# Fitting a helical minibinder to L-rhamnose mutarotase

A protein surface rich in charged side chains poses a difficult chemical problem. A binder must displace water from those groups, repay the cost with salt bridges and hydrogen bonds, and find nonpolar surface to bury between them. The site considered here, on bacterial L-rhamnose mutarotase, mixed glutamates, aspartates and arginines with scattered hydrophobic residues.

Target sequence: MEIRNQESRISNSQEQSMFSRGLCMKLRPGCYAEYKRYHDELWPELAKSMSDNDVSMAIFRHGDRLFLHTAAPSEEHWARSRNVDVLDKWHEVMKALLETDENGEIIFDDLETAFEFGIFKD

Starting 93-residue minibinder: SKYLEKQIKEINKKHKVFQKKLKKYKKKAEEKGDEELAKEIEELIEEVSKLYSKFQEAVKEGASSSKVERLANSLIILFYKGLRLIRKVLKPQ

Here is the predicted structure of the unmutated complex.
Amino acid sequence: MEIRNQESRISNSQEQSMFSRGLCMKLRPGCYAEYKRYHDELWPELAKSMSDNDVSMAIFRHGDRLFLHTAAPSEEHWARSRNVDVLDKWHEVMKALLETDENGEIIFDDLETAFEFGIFKD
Amino acid sequence: SKYLEKQIKEINKKHKVFQKKLKKYKKKAEEKGDEELAKEIEELIEEVSKLYSKFQEAVKEGASSSKVERLANSLIILFYKGLRLIRKVLKPQ
């Protein structure tokens, strides 16, 4: 978040670009089918947290890598959607399906933004 | 993870800038005679300070990524509350 830029837009802006983020994860061997099943049958509390905060998300697979793109009206909407207890439980389930570091935490790689257009452009 | 490390760095950077801005705009609210808005800004400065201290302790103690991320997200929510208060200072009467 760039507070300086936000001040300028706040003064006059009635239109703001969407917040978006890209992440990469790695599947453990043989885990895609179960990973997909958990998402096809997404826990209602997670779905509600995202829909209540206007969060959109798509996850794409290439090999053993998963590429996540998420969008929301602001970083605040994103932060609120993730500030829920059920997400902690969800991550514990996901640790069995996704590669973790030496401390047992899921490895999320931040994806560098190469290009934005339309609703994502500042 | 690399994502969490980036979030920590961004929170630390944003917190420094944010506190300076809130103090600046508290003074501007006082100069405009809006004592209620100045008080709201001061209360937010204190709330952010307390939460940031908890965040720093969690990072230093090696708390779970879930706990650190929850504190980071709570701080982001407060930063946006601050932007809304700044908007109020900037609006003409």

Every structure and every effect on binding described here came from computation rather than experiment.

In the starting model, the binder's third helix lay against the target's helical stretch from Glu75 to Asp88, while its first helix reached target Arg21, Leu23, Phe108 and Asp110. Each candidate was made from, and compared with, the best design so far, called the working design.

## 1. Candidate K2M, I76S, L83F

With K2M, I76S and L83F, the complex was predicted to form much less readily, and the starting design was retained. Binder Lys2 had only grazed the target, but in the third helix Ile76 had rested against target Glu75 and Ala79, and Leu83 against target Gln6 and Ile10. The candidate could not be placed reliably, so its contacts were unknown. Loss of nonpolar bulk at position 76 was a plausible cause, though inseparable from the other replacements.

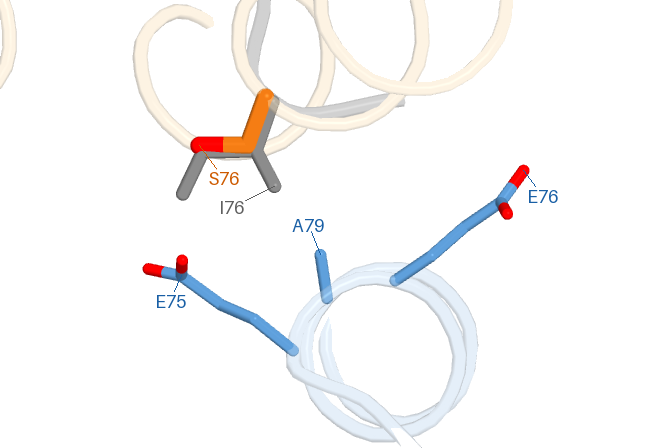
I76S is laid onto the earlier design's pose near target Glu75, Glu76 and Ala79, with the old side chain gray, the new one orange and target residues blue. Throughout, dashed lines are the polar contacts of just the one model drawn; a bond that most other predictions lack is treated as absent in the text.

## 2. Candidate I76K, I86R, L90D

The binder carrying I76K, I86R and L90D was expected to bind far more loosely and was set aside. Binder Lys76 formed a salt bridge with target Glu75 but approached the like charge of target Arg21. Binder positions 86 and 90 made no steady target contact before or after. The salt bridge may not have repaid the cost of stripping water from lysine, although the other new charges might also have disturbed the helix.

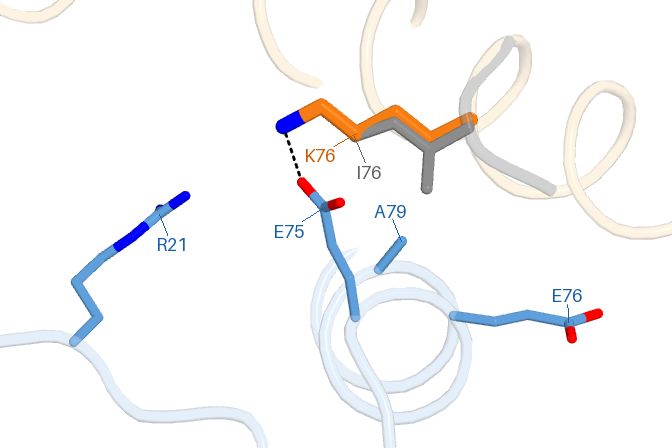
I76K is shown with target Arg21, Glu75, Glu76 and Ala79.

## 3. Candidate Y3R, L83R, R84K

Computationally, the candidate combining Y3R, L83R and R84K bound much less favorably, and it was dropped. Tyr3, in the binder's first helix, had nestled against target Arg21, Leu23 and Phe108, hydrogen bonding to Arg21 and, backbone to backbone, to Phe108. Arginine lost those bonds and put positive charge beside Arg21. Binder Arg83 found no steady partner, and Lys84 gave up the salt bridge to target Glu76. The whole binder also shifted, so no single replacement could be blamed.

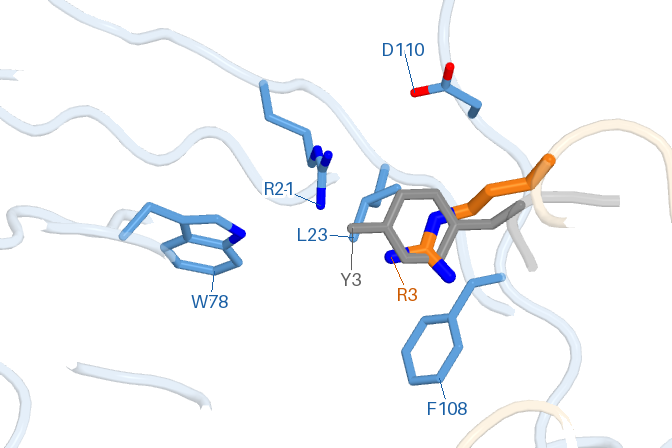
Y3R is shown with target Arg21, Leu23, Phe108 and Asp110.

## 4. Candidate K21L, N73D, I76V

For K21L, N73D and I76V, the predicted effect on binding was neutral, and the working design stood. In the first helix, binder Leu21 traded a salt bridge with target Glu7 for contact with target Ile3, Gln6 and Glu7. Binder Asp73 paired with target Arg82, while binder Tyr3 lost its hydrogen bond to target Arg21. Valine preserved the contacts of position 76, suggesting that a smaller branched, nonpolar residue could serve there, though gains and losses may have canceled.

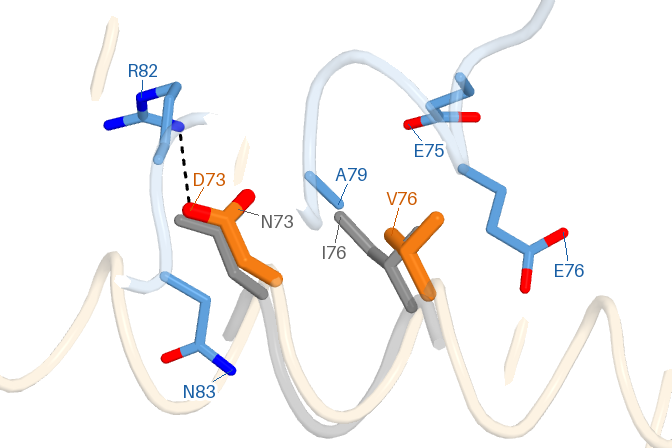
I76V and N73D are shown with target Glu75, Ala79 and Arg82.

## 5. Candidate N73V, I76A, I77E

Following N73V, I76A and I77E, modelled binding was much weaker, and the candidate was discarded. The original third-helix residues had surrounded target Ala79, with binder Ile77 also touching target Arg80. No dependable structure of the new complex emerged. Shrinking one isoleucine and charging the other probably spoiled the nonpolar cover over Ala79, but neither replacement was tested alone.

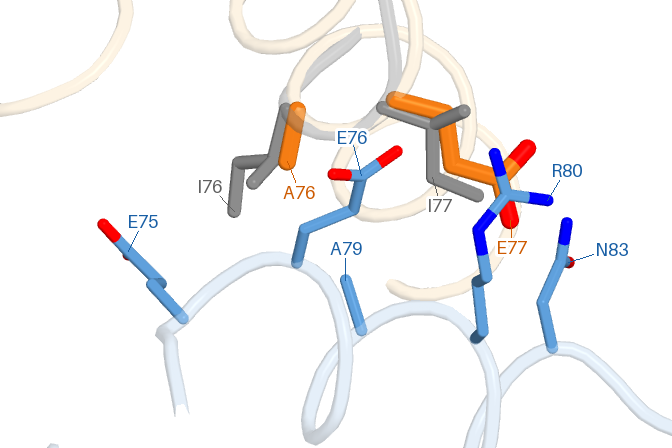
I77E and I76A are laid onto the earlier design's pose near target Glu75, Ala79 and Arg80.

## 6. Candidate Y3R

With Y3R alone, the complex was predicted to form less readily, so tyrosine stayed. Binder Arg3 gained a salt bridge to target Asp110, but lost contact with target Leu23 and the hydrogen bonds to target Arg21 and Phe108. It again brought like charge close to Arg21. A neutral aromatic ring apparently suited this partly hydrophobic patch better. The penalty was smaller than in candidate 3, implying that L83R, R84K or both had added to that loss.

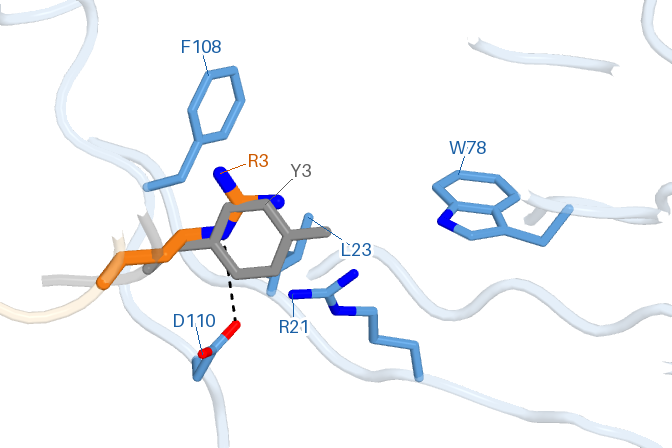
Y3R is shown with target Arg21, Leu23, Phe108 and Asp110.

## 7. Candidate S65N, R87K

The binder carrying S65N and R87K was expected to bind more tightly and became the working design. The replacements lay toward opposite ends of the third helix. Binder Asn65 stayed against target Glu105, with a hydrogen bond that now involved backbone. Binder Arg87 had merely brushed target Gln16, whereas lysine lay against target Ile10, perhaps through its aliphatic stem. Either change could have supplied the gain.

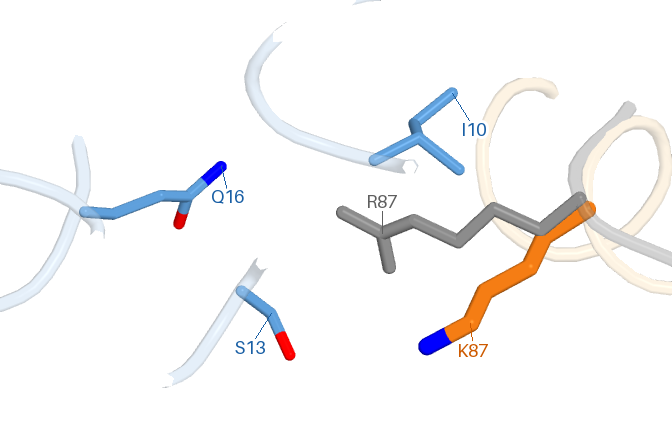
R87K is shown with target Ile10, Ser13 and Gln16.

## 8. Candidate E10Q, N65L, K87A

Computationally, the candidate with E10Q, N65L and K87A bound less favorably, and it was not kept. Binder Gln10 removed a negative charge near target Glu75, Leu65 added contact with target Phe108, and Ala87 still touched target Ile10. These local changes did not explain the decline. A possible cause lay elsewhere, where binder Tyr3 lost its backbone hydrogen bond to target Phe108.

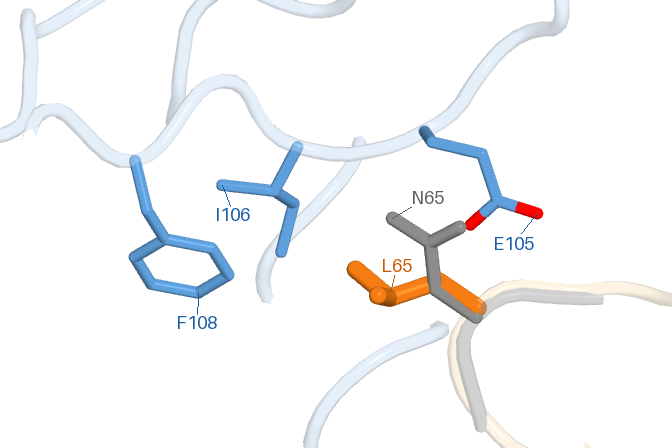
N65L is shown with target Glu105, Ile106 and Phe108.

## 9. Candidate N73D, I76K

For N73D and I76K, the predicted effect was strongly unfavorable, leaving the working design unchanged. Binder Asp73 and Lys76 formed salt bridges with target Arg82 and Glu75, respectively. However, position 76 lost contact with target Ala79, and binder Tyr3 again lost its backbone bond. Because N73D had been tolerated in candidate 4, lysine was the likelier cause. Added ion pairs apparently did not compensate for lost nonpolar fit.

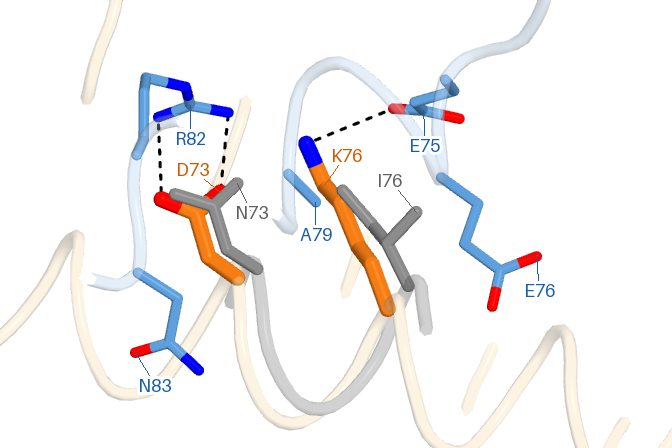
I76K and N73D are shown with target Glu75, Ala79 and Arg82.

## 10. Candidate K6R

Following K6R, modelled binding was about as strong as before, and the replacement was not adopted. In the first helix, binder Arg6 kept lysine's salt bridge to target Asp110 and also leaned against target Arg21, which lost its close packing with binder Tyr3. That loss, or repulsion between the arginines, may have offset the added contact.

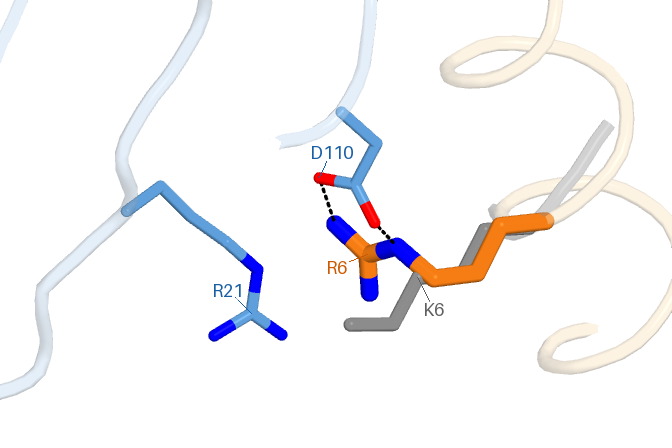
K6R is shown with target Arg21 and Asp110.

## 11. Candidate R70L, N73S

With R70L and N73S, the complex was predicted to form much less readily, and both were rejected. Binder Arg70, in the third helix, had formed salt bridges with target Asp85 and Asp88, hydrogen bonded to target Asn83 and touched target Val84. Leucine retained only contact with Asn83. Since binder Ser73 still met target Ala79, the likelier cause was removal of a positive group from an acidic patch.

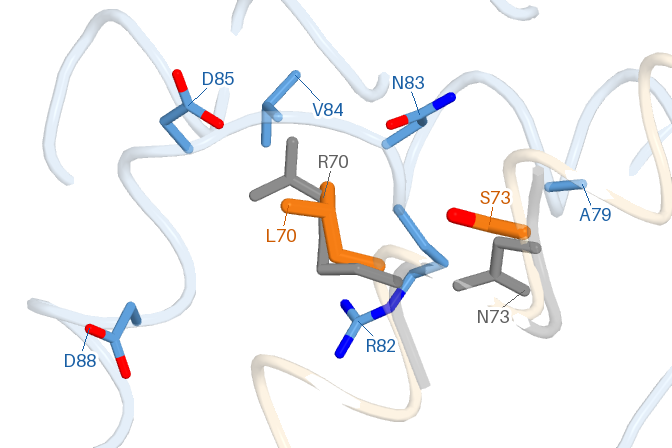
R70L and N73S are shown with target Ala79, Asn83, Asp85 and Asp88.

## 12. Candidate S1H, Y80H

The binder carrying S1H and Y80H was expected to bind on par with the working design, which remained in place. At the binder's amino terminus, His1 gained a backbone-to-backbone hydrogen bond with target Asp110. In the third helix, Tyr80 had covered target Ser74, Glu75 and Glu76, whereas histidine reached only Glu76. Either the smaller ring was adequate or the terminal bond masked its cost.

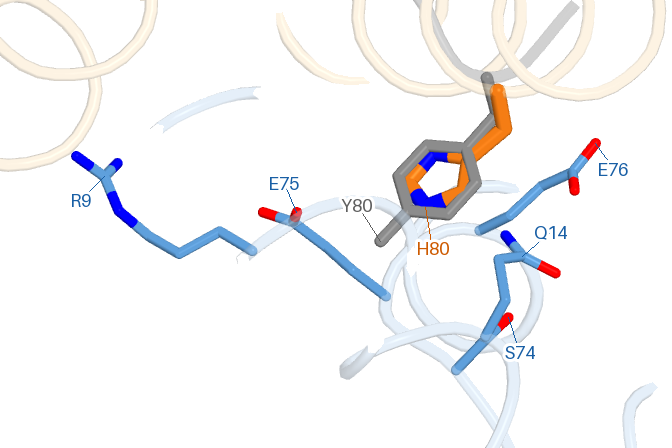
Y80H is shown with target Ser74, Glu75 and Glu76.

## 13. Candidate Y80L

Computationally, the Y80L candidate bound far less favorably, so Tyr80 was retained. No trustworthy placement was found for comparing contacts, but this single replacement showed that the position mattered. Together with the histidine result, it suggested that a flat ring fitted against the target around Glu76 better than a branched aliphatic chain did.

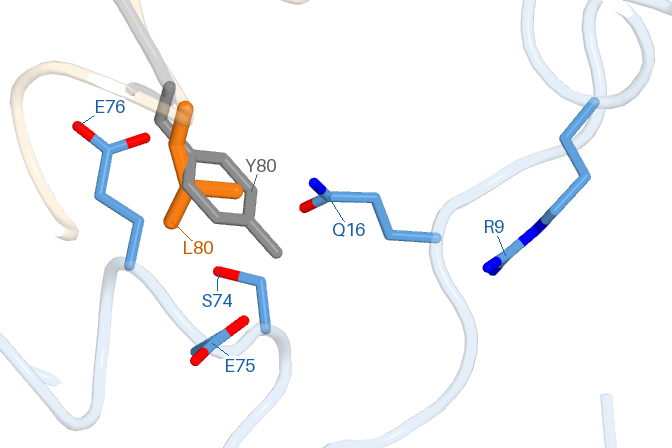
Y80L is shown with target Ser74, Glu75 and Glu76.

## 14. Candidate K2S

For K2S, the predicted effect was favorable, and serine joined S65N and R87K in the working design. Binder Lys2 had scarcely reached target Phe108, whereas Ser2 hydrogen bonded to the backbone of target Asp110. Around target Arg21, binder Glu10 gained a salt bridge, Lys6 came close and Tyr3 lost its packing. The short hydroxyl side chain may have seated the first helix better against the target loop.

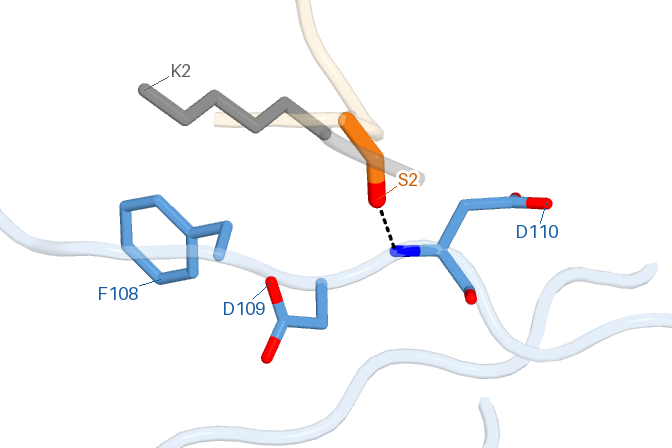
K2S is shown with target Phe108, Asp109 and Asp110.

## 15. Candidate S74L, Y80F

Following S74L and Y80F, modelled binding was weaker, and neither was carried forward. Binder Leu74 touched target Asn83 but lacked serine's hydrogen bond to it, and binder Arg70 lost contact with target Val84. Binder Phe80 preserved the contacts of tyrosine. This pointed toward position 74, although a role for the tyrosine hydroxyl could not be excluded.

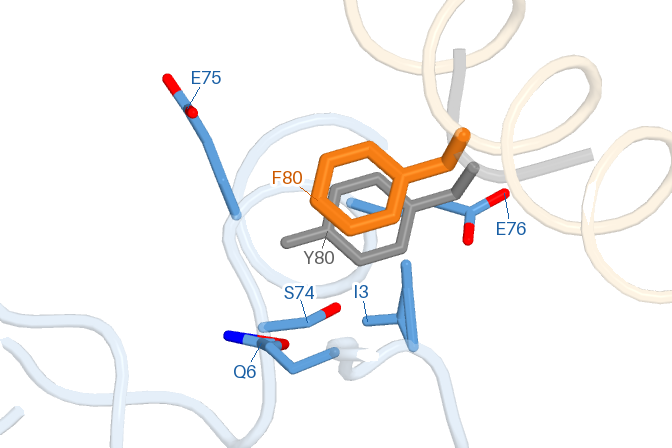
Y80F is shown with target Ser74, Glu75 and Glu76.

## 16. Candidate K6R, S66N, E69W

With K6R, S66N and E69W, the complex was predicted to form more readily, and all three entered the working design. In the third helix, binder Ser66 had hydrogen bonded to target Asp88; asparagine bonded to that residue's backbone and to target His91. Binder Trp69 gave up glutamate's salt bridge with target Arg82 and laid its broad ring against target His91 and Phe108. Binder Arg6 behaved as in candidate 10, where it had been neutral, so the gain probably came from position 66, position 69 or both.

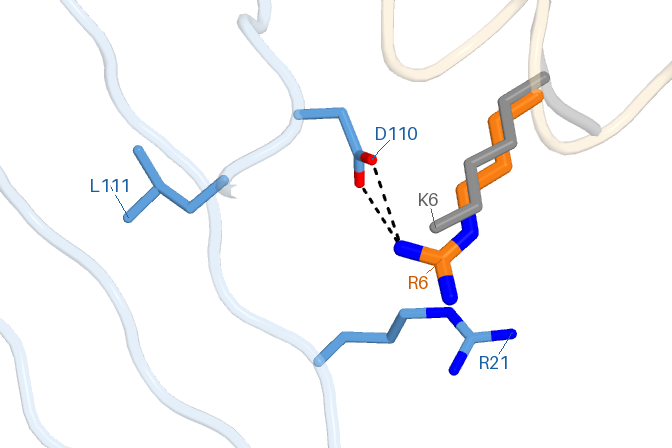
K6R is shown with target Arg21, Asp110 and Leu111.

## 17. Candidate R70K, Y80R

The binder carrying R70K and Y80R was expected to bind far more loosely and was discarded. Its position on the target was too uncertain to assign contacts. Lysine kept the charge at position 70 but lacked the branched guanidinium group suited to spanning target Asn83, Asp85 and Asp88. Arginine at binder position 80 removed the aromatic ring. Either loss could have been responsible.

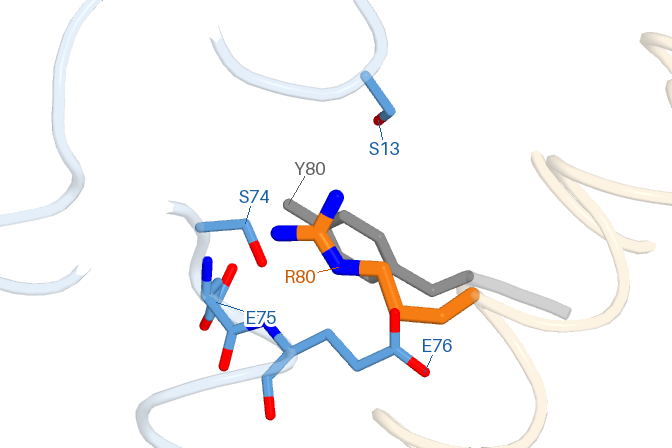
Y80R is laid onto the earlier design's pose near target Ser74, Glu75 and Glu76.

## The final design and what the target favored

Candidate 16 was the best design overall, with predicted binding far better than at the start. It carried K2S, K6R, S65N, S66N, E69W and R87K, and its interface was modelled with confidence.

Final sequence: SSYLERQIKEINKKHKVFQKKLKKYKKKAEEKGDEELAKEIEELIEEVSKLYSKFQEAVKEGASNNKVWRLANSLIILFYKGLRLIKKVLKPQ

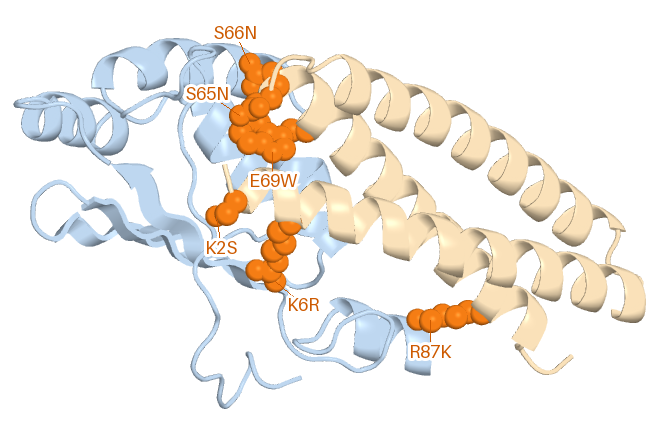
The whole final complex is shown with the target pale blue, the binder pale orange and side chains that differ from the start as orange spheres.

On the binder's first helix, the predictions favored a small hydrogen-bonding residue at position 2 and tyrosine at position 3, its backbone bonded to target Phe108. Either lysine or arginine at position 6 paired with target Asp110.

On the third helix, they favored arginine at position 70 facing target Asp85 and Asp88, branched nonpolar residues at 76 and 77 over target Ala79, and an aromatic ring at 80. Asparagines at 65 and 66, tryptophan at 69 and serine at 74 also appeared suitable. Of these third-helix positions, only 80 was varied alone, so the other preferences remained inferences.

The predictions argued against arginine at position 3 and leucine at 80 and, less directly, against lysine or very small residues at 76 and any loss of Arg70. Despite the target's many charges, an added salt bridge was no assurance of improvement. The favored designs preserved their aromatic and nonpolar contacts while adding hydrogen bonds around them.